Mutating a nanobody against a molybdopterin synthase sulfur carrier

The target is the sulfur carrier subunit of molybdopterin synthase from Paenibacillus, a small protein involved in making the molybdenum cofactor.

Target sequence: MQLRIQLFAGLTEQIGASTIDVSITDRDTELTSAGLMRLLSQKYPQAASLLASSFVAVNQAYADQEQRIHEGDEIAVIPPVSGG

Starting nanobody: QVQLVESGGGVVQTGDSLMLSCTVSGHISSNYIVGWFRQTPRKQREFVAAILWEAGYPIYGNSVKGRFTVSRDNAKNMVYLRMNSLKPEDTAVYFCAVARLSGDDLVDYELWDYWGQGTQVTVSS

A model of the two together, with the target as the first chain:
């Protein structure tokens, strides 16, 4: 499974890109939003704290932790920004 | 300070389209999100849609995905909600709201900083 993920705000700084490609092709897995965030935290430990507070949009729809993710879905991860 | 004024509400028939507008006055920074919530007398405010102000990225509630479109015009400080294929269950007071992106849930209306007065949308069968 190949996913293209849009990143915003502090995630772009910590990960060094505004779009990343993630491949999960060696598994016959059912991936959820929570599962994706866990994988991203493992791949980018420098951003793990911010990722833990981020929310996910799947095909531009707000996704809870149990939202299923499929091949070809458009994924955005939107982090919090500390309010002044 | 940010001020919000909604317009475009009204009475329409099932299946009709309607476009709401929100004029945002005041200073808007790149980390703001502008969104729409709706409320019926029996329920708390429900998240409808939002747009990241600078990036222009829209986010929809699942009950309206595919029927509603949120957009913005940075030059005019306007946010729009185009509602297609309206149903009686879309009847509500629609509020425009602004927040800074925070570490909390987007759908939690209590975390949004500024609100408009609301505009009534009524969908007749």
């Amino acid at each position: 499974m190949q996913l293209r993920i849009q990143l915003f705000a502090g995630l772009t700084e910590q990960i060094g890109a505004s779009t990343i490609d993630v491949s999960i092709t060696d598994r016959d897995t059912e991936l959820t939003s929570a599962g994706l965030m866990r994988l991203l935290s493992q791949k980018y430990p420098q951003a793990a704290s911010l990722l833990a507070s981020s929310f996910v949009a799947v095909n531009q729809a707000y996704a809870d932790q149990e939202q299923r993710i499929h091949e070809g879905d458009e994924i955005a991860v939107i982090p919090p920004v500390s309010g002044g | 300070q940010v001020q919000l004024v909604e317009s475009g509400g009204g009475v329409v028939q099932t299946g009709d389209s309607l476009m709401l507008s929100c004029t945002v006055s005041g200073h808007i920074s790149s980390n703001y999100i502008v969104g729409w919530f709706r409320q019926t007398p029996r329920k708390q405010r429900e998240f409808v849609a939002a747009i990241l102000w600078e990036a222009g990225y829209p986010i929809y509630g699942n009950s309206v995905k595919g029927r509603f479109t949120v957009s913005r015009d940075n030059a005019k400080n306007m946010v729009y909600l185009r509602m297609n294929s309206l149903k009686p269950e879309d009847t509500a007071v629609y509020f425009c709201a602004v927040a800074r992106l925070s570490g909390d849930d987007l759908v939690d209306y209590e975390l949004w900083d500024y609100w408009g007065q609301g505009t009534q949308v009524t969908v007749s069968s």

The site combines strand residues F55, A57, A76 and I78 with loop residues F8 and N59 to Y62, helical S53, and the tail from P80 onward. Numbering runs sequentially along each chain, without an antibody scheme. All structures and outcomes here are computed predictions, with no measured affinity behind them.

Each variant is compared with the baseline, the best design so far. Mutated positions always belong to the nanobody.

1. Problem: N31 in CDR1 rests against target V81. Is N to D at position 31 bad news for binding? Solution: Neither good nor bad, by prediction, so the baseline stays. D31 keeps the V81 contact and hydrogen-bonds to the backbone of target G83, but the backbone hydrogen bond between nanobody L101 and V81 disappears. Gain and loss may cancel.

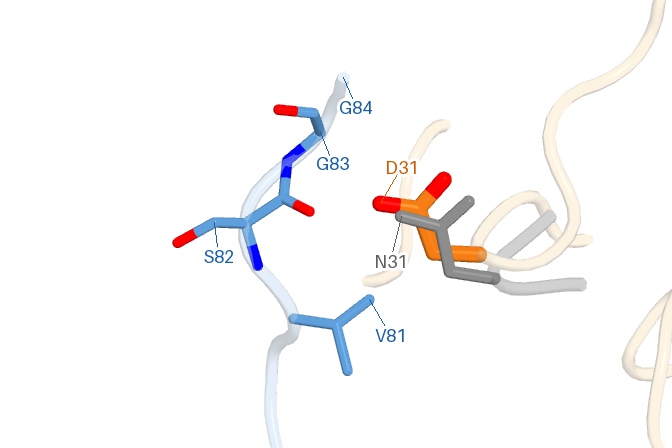
N to D at position 31 near target V81, S82 and G83, with the old side chain gray, the new one orange and target residues blue. The close-ups each come from a single predicted structure, whose polar contacts are dashed; a bond that most other predictions lack is treated as absent in the text.

2. Problem: I59 in CDR2 sits against target F55, Y62 and I78. Is there any binding benefit from I to Q at position 59? Solution: None. It is a large predicted liability and is dropped. The variant cannot be placed reliably on the target, probably because a polar amide suits this hydrophobic patch poorly.

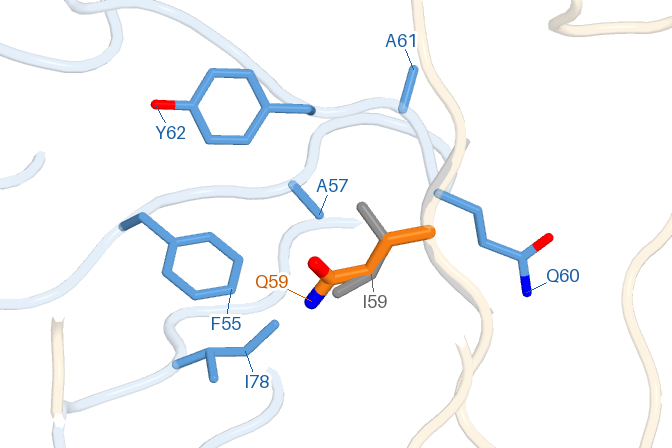
I to Q at position 59, overlaid on the baseline's pose, with target F55, Y62 and I78.

3. Problem: Y57 in CDR2 touches target F8, Q60 and A76. How would Y to W at position 57 change engagement with the target? Solution: It greatly weakens predicted engagement, and Y57 stays. No dependable binding arrangement emerges. The larger indole may not fit a space that accommodates tyrosine.

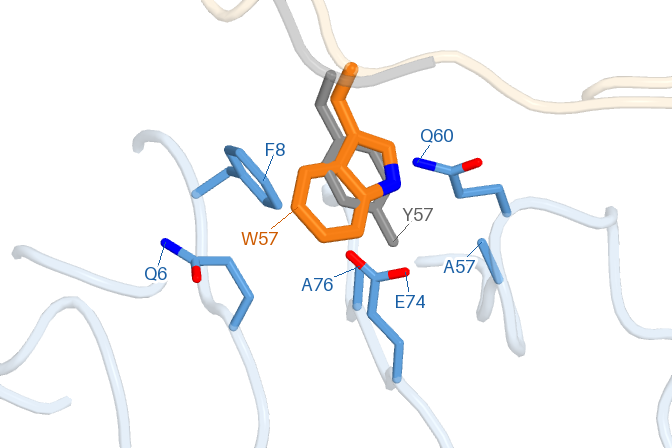
Y to W at position 57, with target F8, Q60, E74 and A76.

4. Problem: P58 in CDR2 leans on target Q60. Is P to F at position 58 bad news? Solution: Yes, predicted binding falls, and the mutation is discarded. F58 trades that packing for a hydrogen bond from its backbone to Q60. Nanobody Y57 gains target A57, while nanobody I59 loses target I78. Removing proline's constraint may shift its neighbours.

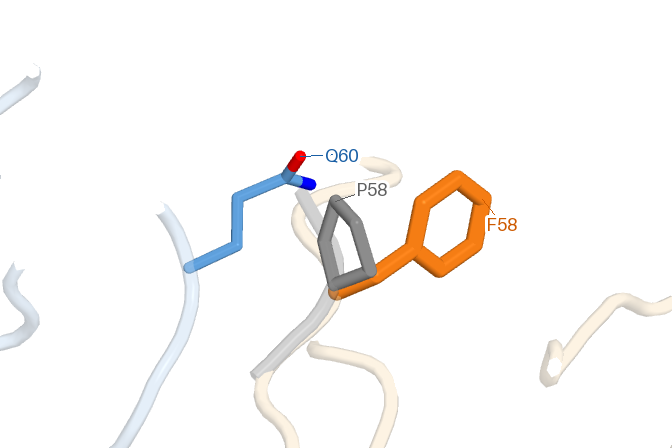
P to F at position 58 beside target Q60.

5. Problem: With P58 still against target Q60, is there any benefit from P to W at position 58? Solution: None. It is a predicted liability, so proline remains. The complex is too uncertain to read contacts from, but both aromatic replacements suggest that a compact, rigid residue fits better here.

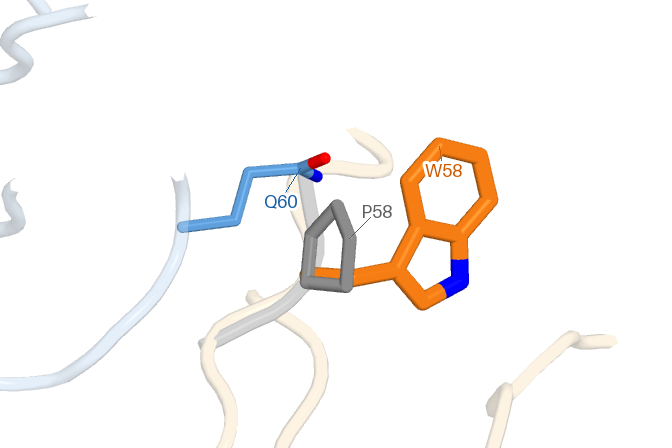
P to W at position 58 beside target Q60.

6. Problem: L101 in CDR3 shares a backbone hydrogen bond with target V81. How would L to M at position 101 change engagement? Solution: Predicted engagement is essentially unchanged, and the baseline stands. M101 only grazes target P80 and V81, without the hydrogen bond, which therefore seems dispensable.

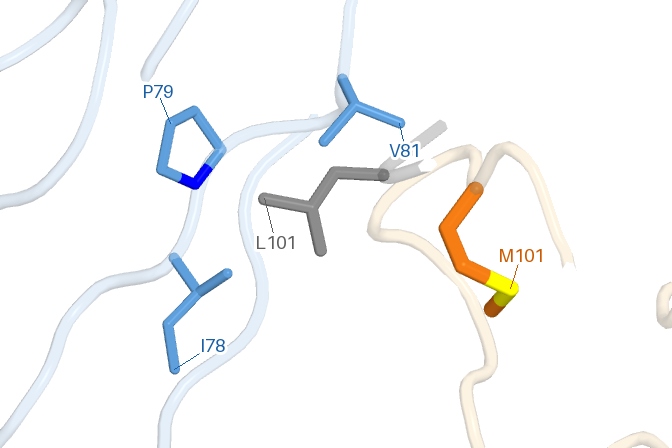
L to M at position 101, with target I78, P79 and V81.

7. Problem: R100 in CDR3 lies against target G83. Is R to L at position 100 bad news? Solution: No, it is good news for predicted binding, and this variant becomes the baseline. L100 only brushes target V81 to G83. Nanobody I33 takes over from N31 against V81, and the L101 backbone bond to V81 goes. An uncharged side chain may let the tail settle better, though the contacts alone do not explain the gain.

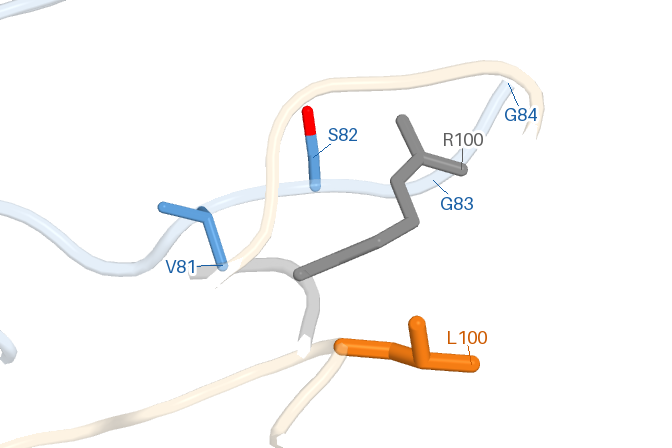
R to L at position 100, with target V81, S82 and G83.

8. Problem: In CDR3, S102 lightly touches target P80 and V81, and G103 skims S53, F55 and P80. Is there any benefit from S to Y at position 102 with G to H at position 103? Solution: None. The pair is a predicted liability and is dropped. Y102 nestles against target F55 and I78 to V81 and hydrogen-bonds to the P79 backbone. H103 stays marginal, and nanobody K65 loses its packing against target N59. The added contacts do not explain the decline. Losing glycine's flexibility might, but neither mutation is tested alone.

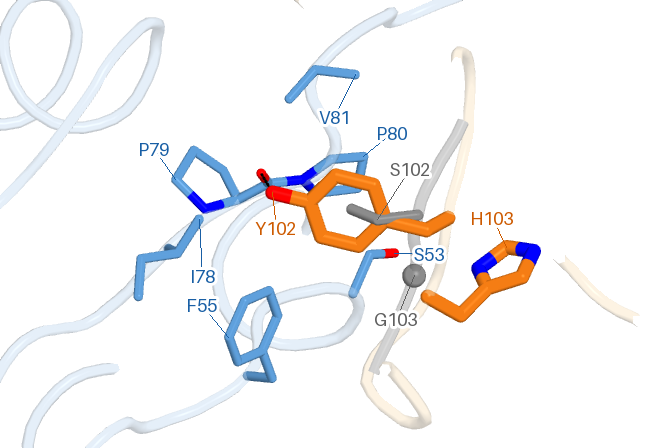
S to Y at position 102 and G to H at position 103, with target S53, F55 and I78 to V81.

9. Problem: I59 now contacts target F55 and Y62. How would I to M at position 59 change engagement? Solution: It sharply weakens predicted engagement, so isoleucine stays. M59 keeps F55 and reaches target A57, as does nanobody Y57, but M59 loses Y62. Since methionine is also hydrophobic, isoleucine's branched shape probably matters too.

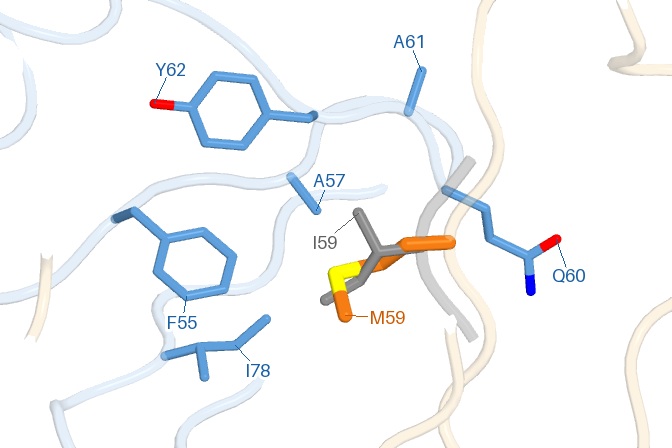
I to M at position 59, with target F55, A57, Y62 and I78.

10. Problem: I33 in CDR1 presses against target V81. Is I to V at position 33 bad news? Solution: Yes, predicted binding drops, and the baseline holds. V33 makes no persistent target contact. One carbon shorter, it apparently falls short of V81.

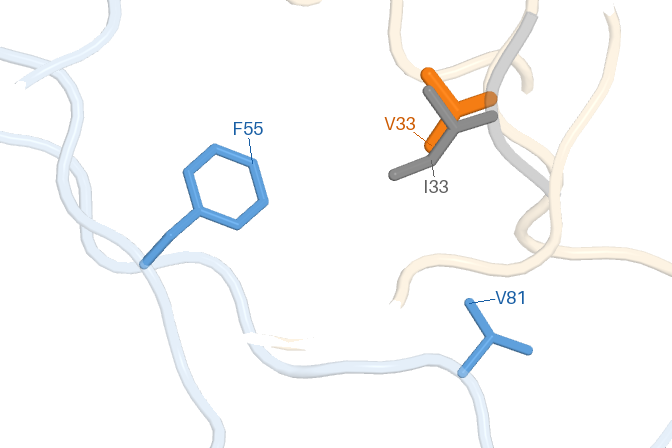
I to V at position 33, with target F55 and V81.

11. Problem: Given the same contact between I33 and target V81, is there any benefit from I to T at position 33? Solution: None. This predicted liability is set aside. T33 merely grazes V81, and nanobody N31 returning to V81 does not compensate. Threonine and valine are both shorter than isoleucine, which points to reach as the requirement.

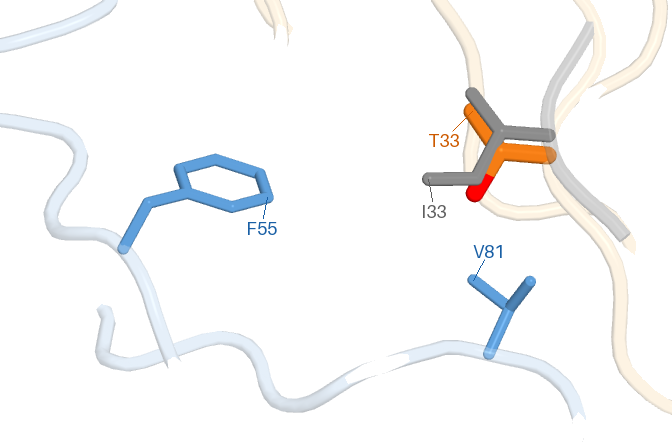
I to T at position 33, with target F55 and V81.

12. Problem: Y57 contacts target F8, Q60 and A76, while G103 skims S53, F55 and P80. How would Y to T at position 57 with G to M at position 103 change engagement? Solution: Predicted engagement weakens greatly, and both are discarded. The nanobody finds no trustworthy placement. Losing the aromatic ring is a plausible cause, but bulk at position 103 could also contribute.

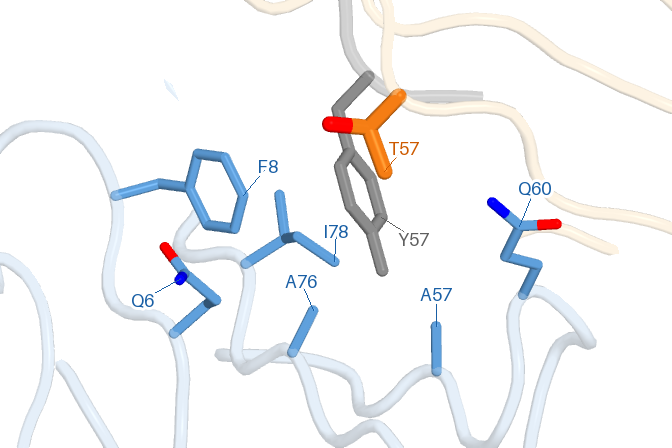
Y to T at position 57, with target F8, Q60, A76 and I78.

13. Problem: In CDR3, L101 only brushes target V81, and D104 lightly touches S53, F55 and Y62. Is L to D at position 101 with D to P at position 104 bad news? Solution: No, the prediction is good news, and both enter the baseline. D101 stays peripheral, near target P80 to S82. P104 fits against target S53, and its backbone hydrogen-bonds to Y62. Proline may hold the loop in a useful shape, although the credit cannot be divided between the mutations.

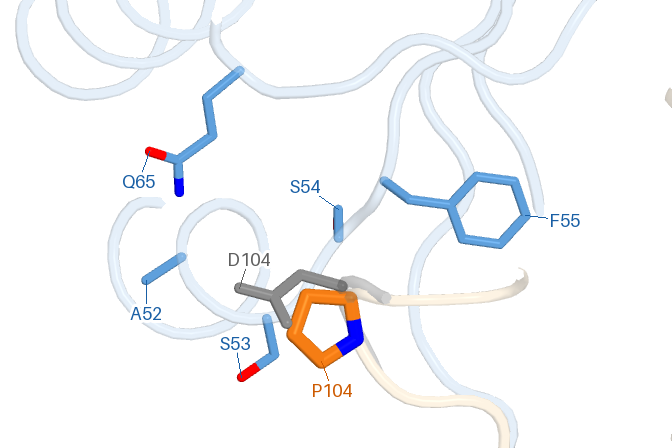
D to P at position 104, with target A52, S53, S54 and F55.

14. Problem: V107 in CDR3 rests on target Y62. Is there any benefit from V to P at position 107? Solution: No predicted benefit, no harm, and valine is kept. P107 preserves the contact, while nanobody I59 gains target I78 and D101 gains target S82. Either compact nonpolar residue seems adequate against the ring.

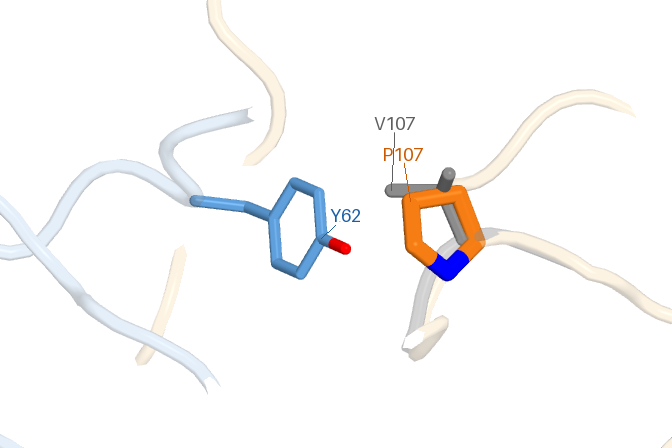
V to P at position 107 beside target Y62.

15. Problem: D105 in CDR3 hydrogen-bonds to target Y62, which V107 also touches. How would D to Q at position 105 with V to W at position 107 change engagement? Solution: It weakens predicted engagement by a wide margin, and the pair is dropped. Q105 loses the hydrogen bond, while W107 still meets Y62. Nanobody Y57 and I59 gain target I78, and Y57 loses target Q60. The missing bond, tryptophan's bulk or both may be responsible.

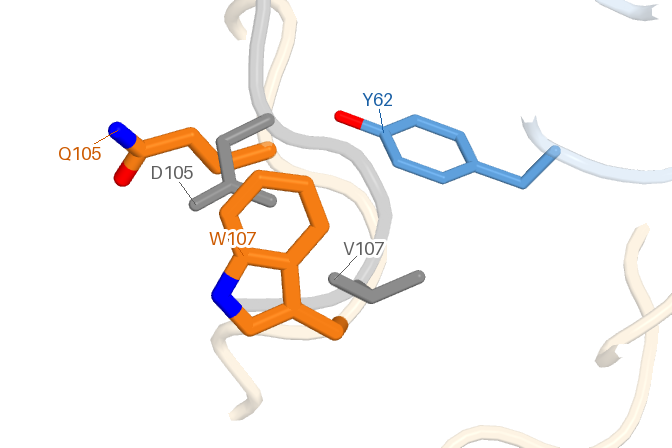
D to Q at position 105 and V to W at position 107 around target Y62.

16. Problem: L100 makes only glancing contact with target V81. Is L to F at position 100 bad news? Solution: Neither good nor bad, by prediction, and leucine stays. F100 lies against target G83. The position seems to accept uncharged, hydrophobic residues of different shapes.

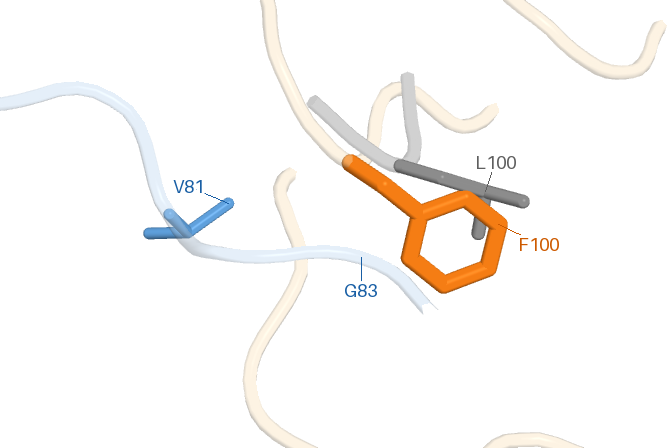
L to F at position 100, with target V81 and G83.

17. Problem: In CDR2, A55 touches target F8, and I59 touches F55 and Y62. Is there any benefit from A to Y at position 55 with I to F at position 59? Solution: None. Together they are a predicted liability and are not kept. Y55 retains F8 and hydrogen-bonds to the backbone of target A9. F59 retains F55 but loses Y62. Nanobody L106 also loses Y62, and P58 loses target Q60. Disruption around Y62 echoes variant 9, though neither mutation can be blamed alone.

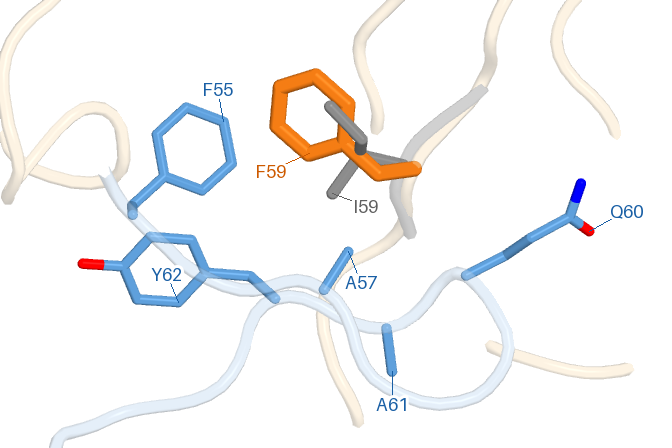
I to F at position 59, with target F55, Q60 and Y62.

18. Problem: D101 skims target P80, V81 and S82. How would D to Y at position 101 change engagement? Solution: It leaves predicted engagement about the same, so D101 remains. Y101 settles against P80, and nanobody Y57 gains target I78. As in variant 6, side-chain identity here appears to matter little.

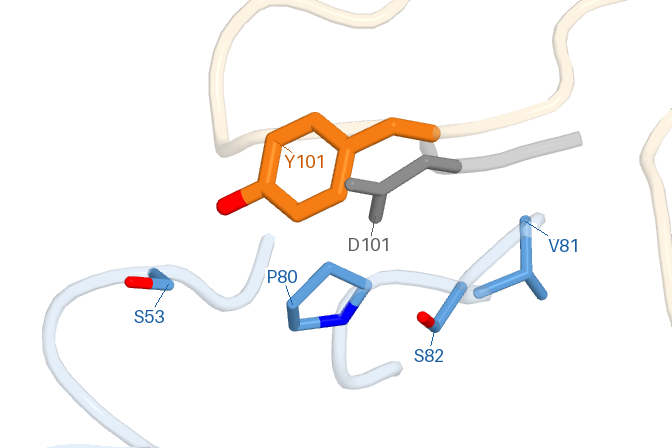
D to Y at position 101, with target P80, V81 and S82.

19. Problem: N31 is against target V81 in the current baseline. Is N to D at position 31 bad news in this setting? Solution: No, it is good news for predicted binding, and it is carried forward. D31 keeps V81, and the backbone of nanobody L100 gains a hydrogen bond to target S82. The same mutation is neutral in variant 1, so its value probably depends on the intervening CDR3 changes.

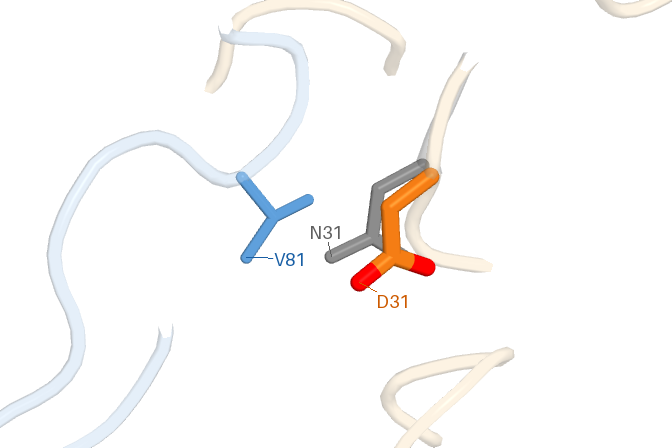
N to D at position 31 beside target V81.

Variant 19 is the best design overall, with predicted binding far better than the start and a confidently modelled interface. It carries N to D at position 31, R to L at position 100, L to D at position 101 and D to P at position 104.

Final nanobody: QVQLVESGGGVVQTGDSLMLSCTVSGHISSDYIVGWFRQTPRKQREFVAAILWEAGYPIYGNSVKGRFTVSRDNAKNMVYLRMNSLKPEDTAVYFCAVALDSGPDLVDYELWDYWGQGTQVTVSS

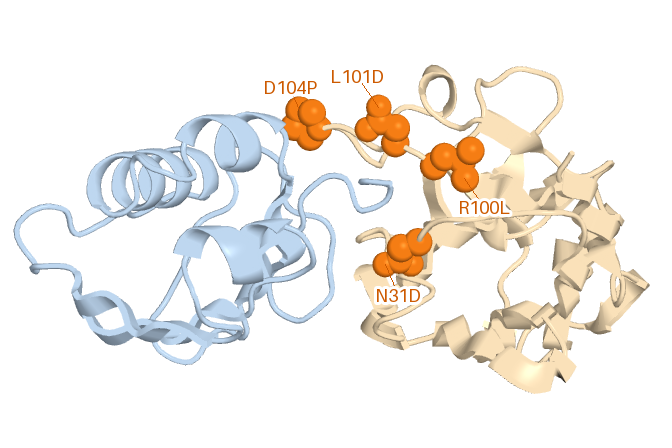
The whole final complex, with the target pale blue, the nanobody pale orange and side chains that differ from the start as orange spheres.

What does this target want? The predictions favor a closely fitted CDR2. Nanobody I59 supplies a branched hydrophobic side chain for target F55, A57, Y62 and I78. Y57 lays its ring against target F8, Q60, A76 and I78 and hydrogen-bonds to E74, while P58 provides a compact residue beside Q60. Nanobody L52, Y60, K65 and L106 also support the interface, with Y60 pairing its backbone with target Q60 and Y62, but these four are never varied.

Along the target's tail, the predictions favor isoleucine's reach at position 33, an uncharged hydrophobic residue at 100 and, with the revised CDR3, aspartate at 31. Position 101 is tolerant. Near target S53 and Y62, they favor proline at 104, tested only with D101, and a compact nonpolar residue at 107.

They argue against replacing I59 or Y57, putting aromatics at 58 and shortening I33. Bulk at 102 and 103, and losing D105 while enlarging V107, are also suspect, on evidence from paired mutations only. Extra contacts alone are no assurance of better predicted binding.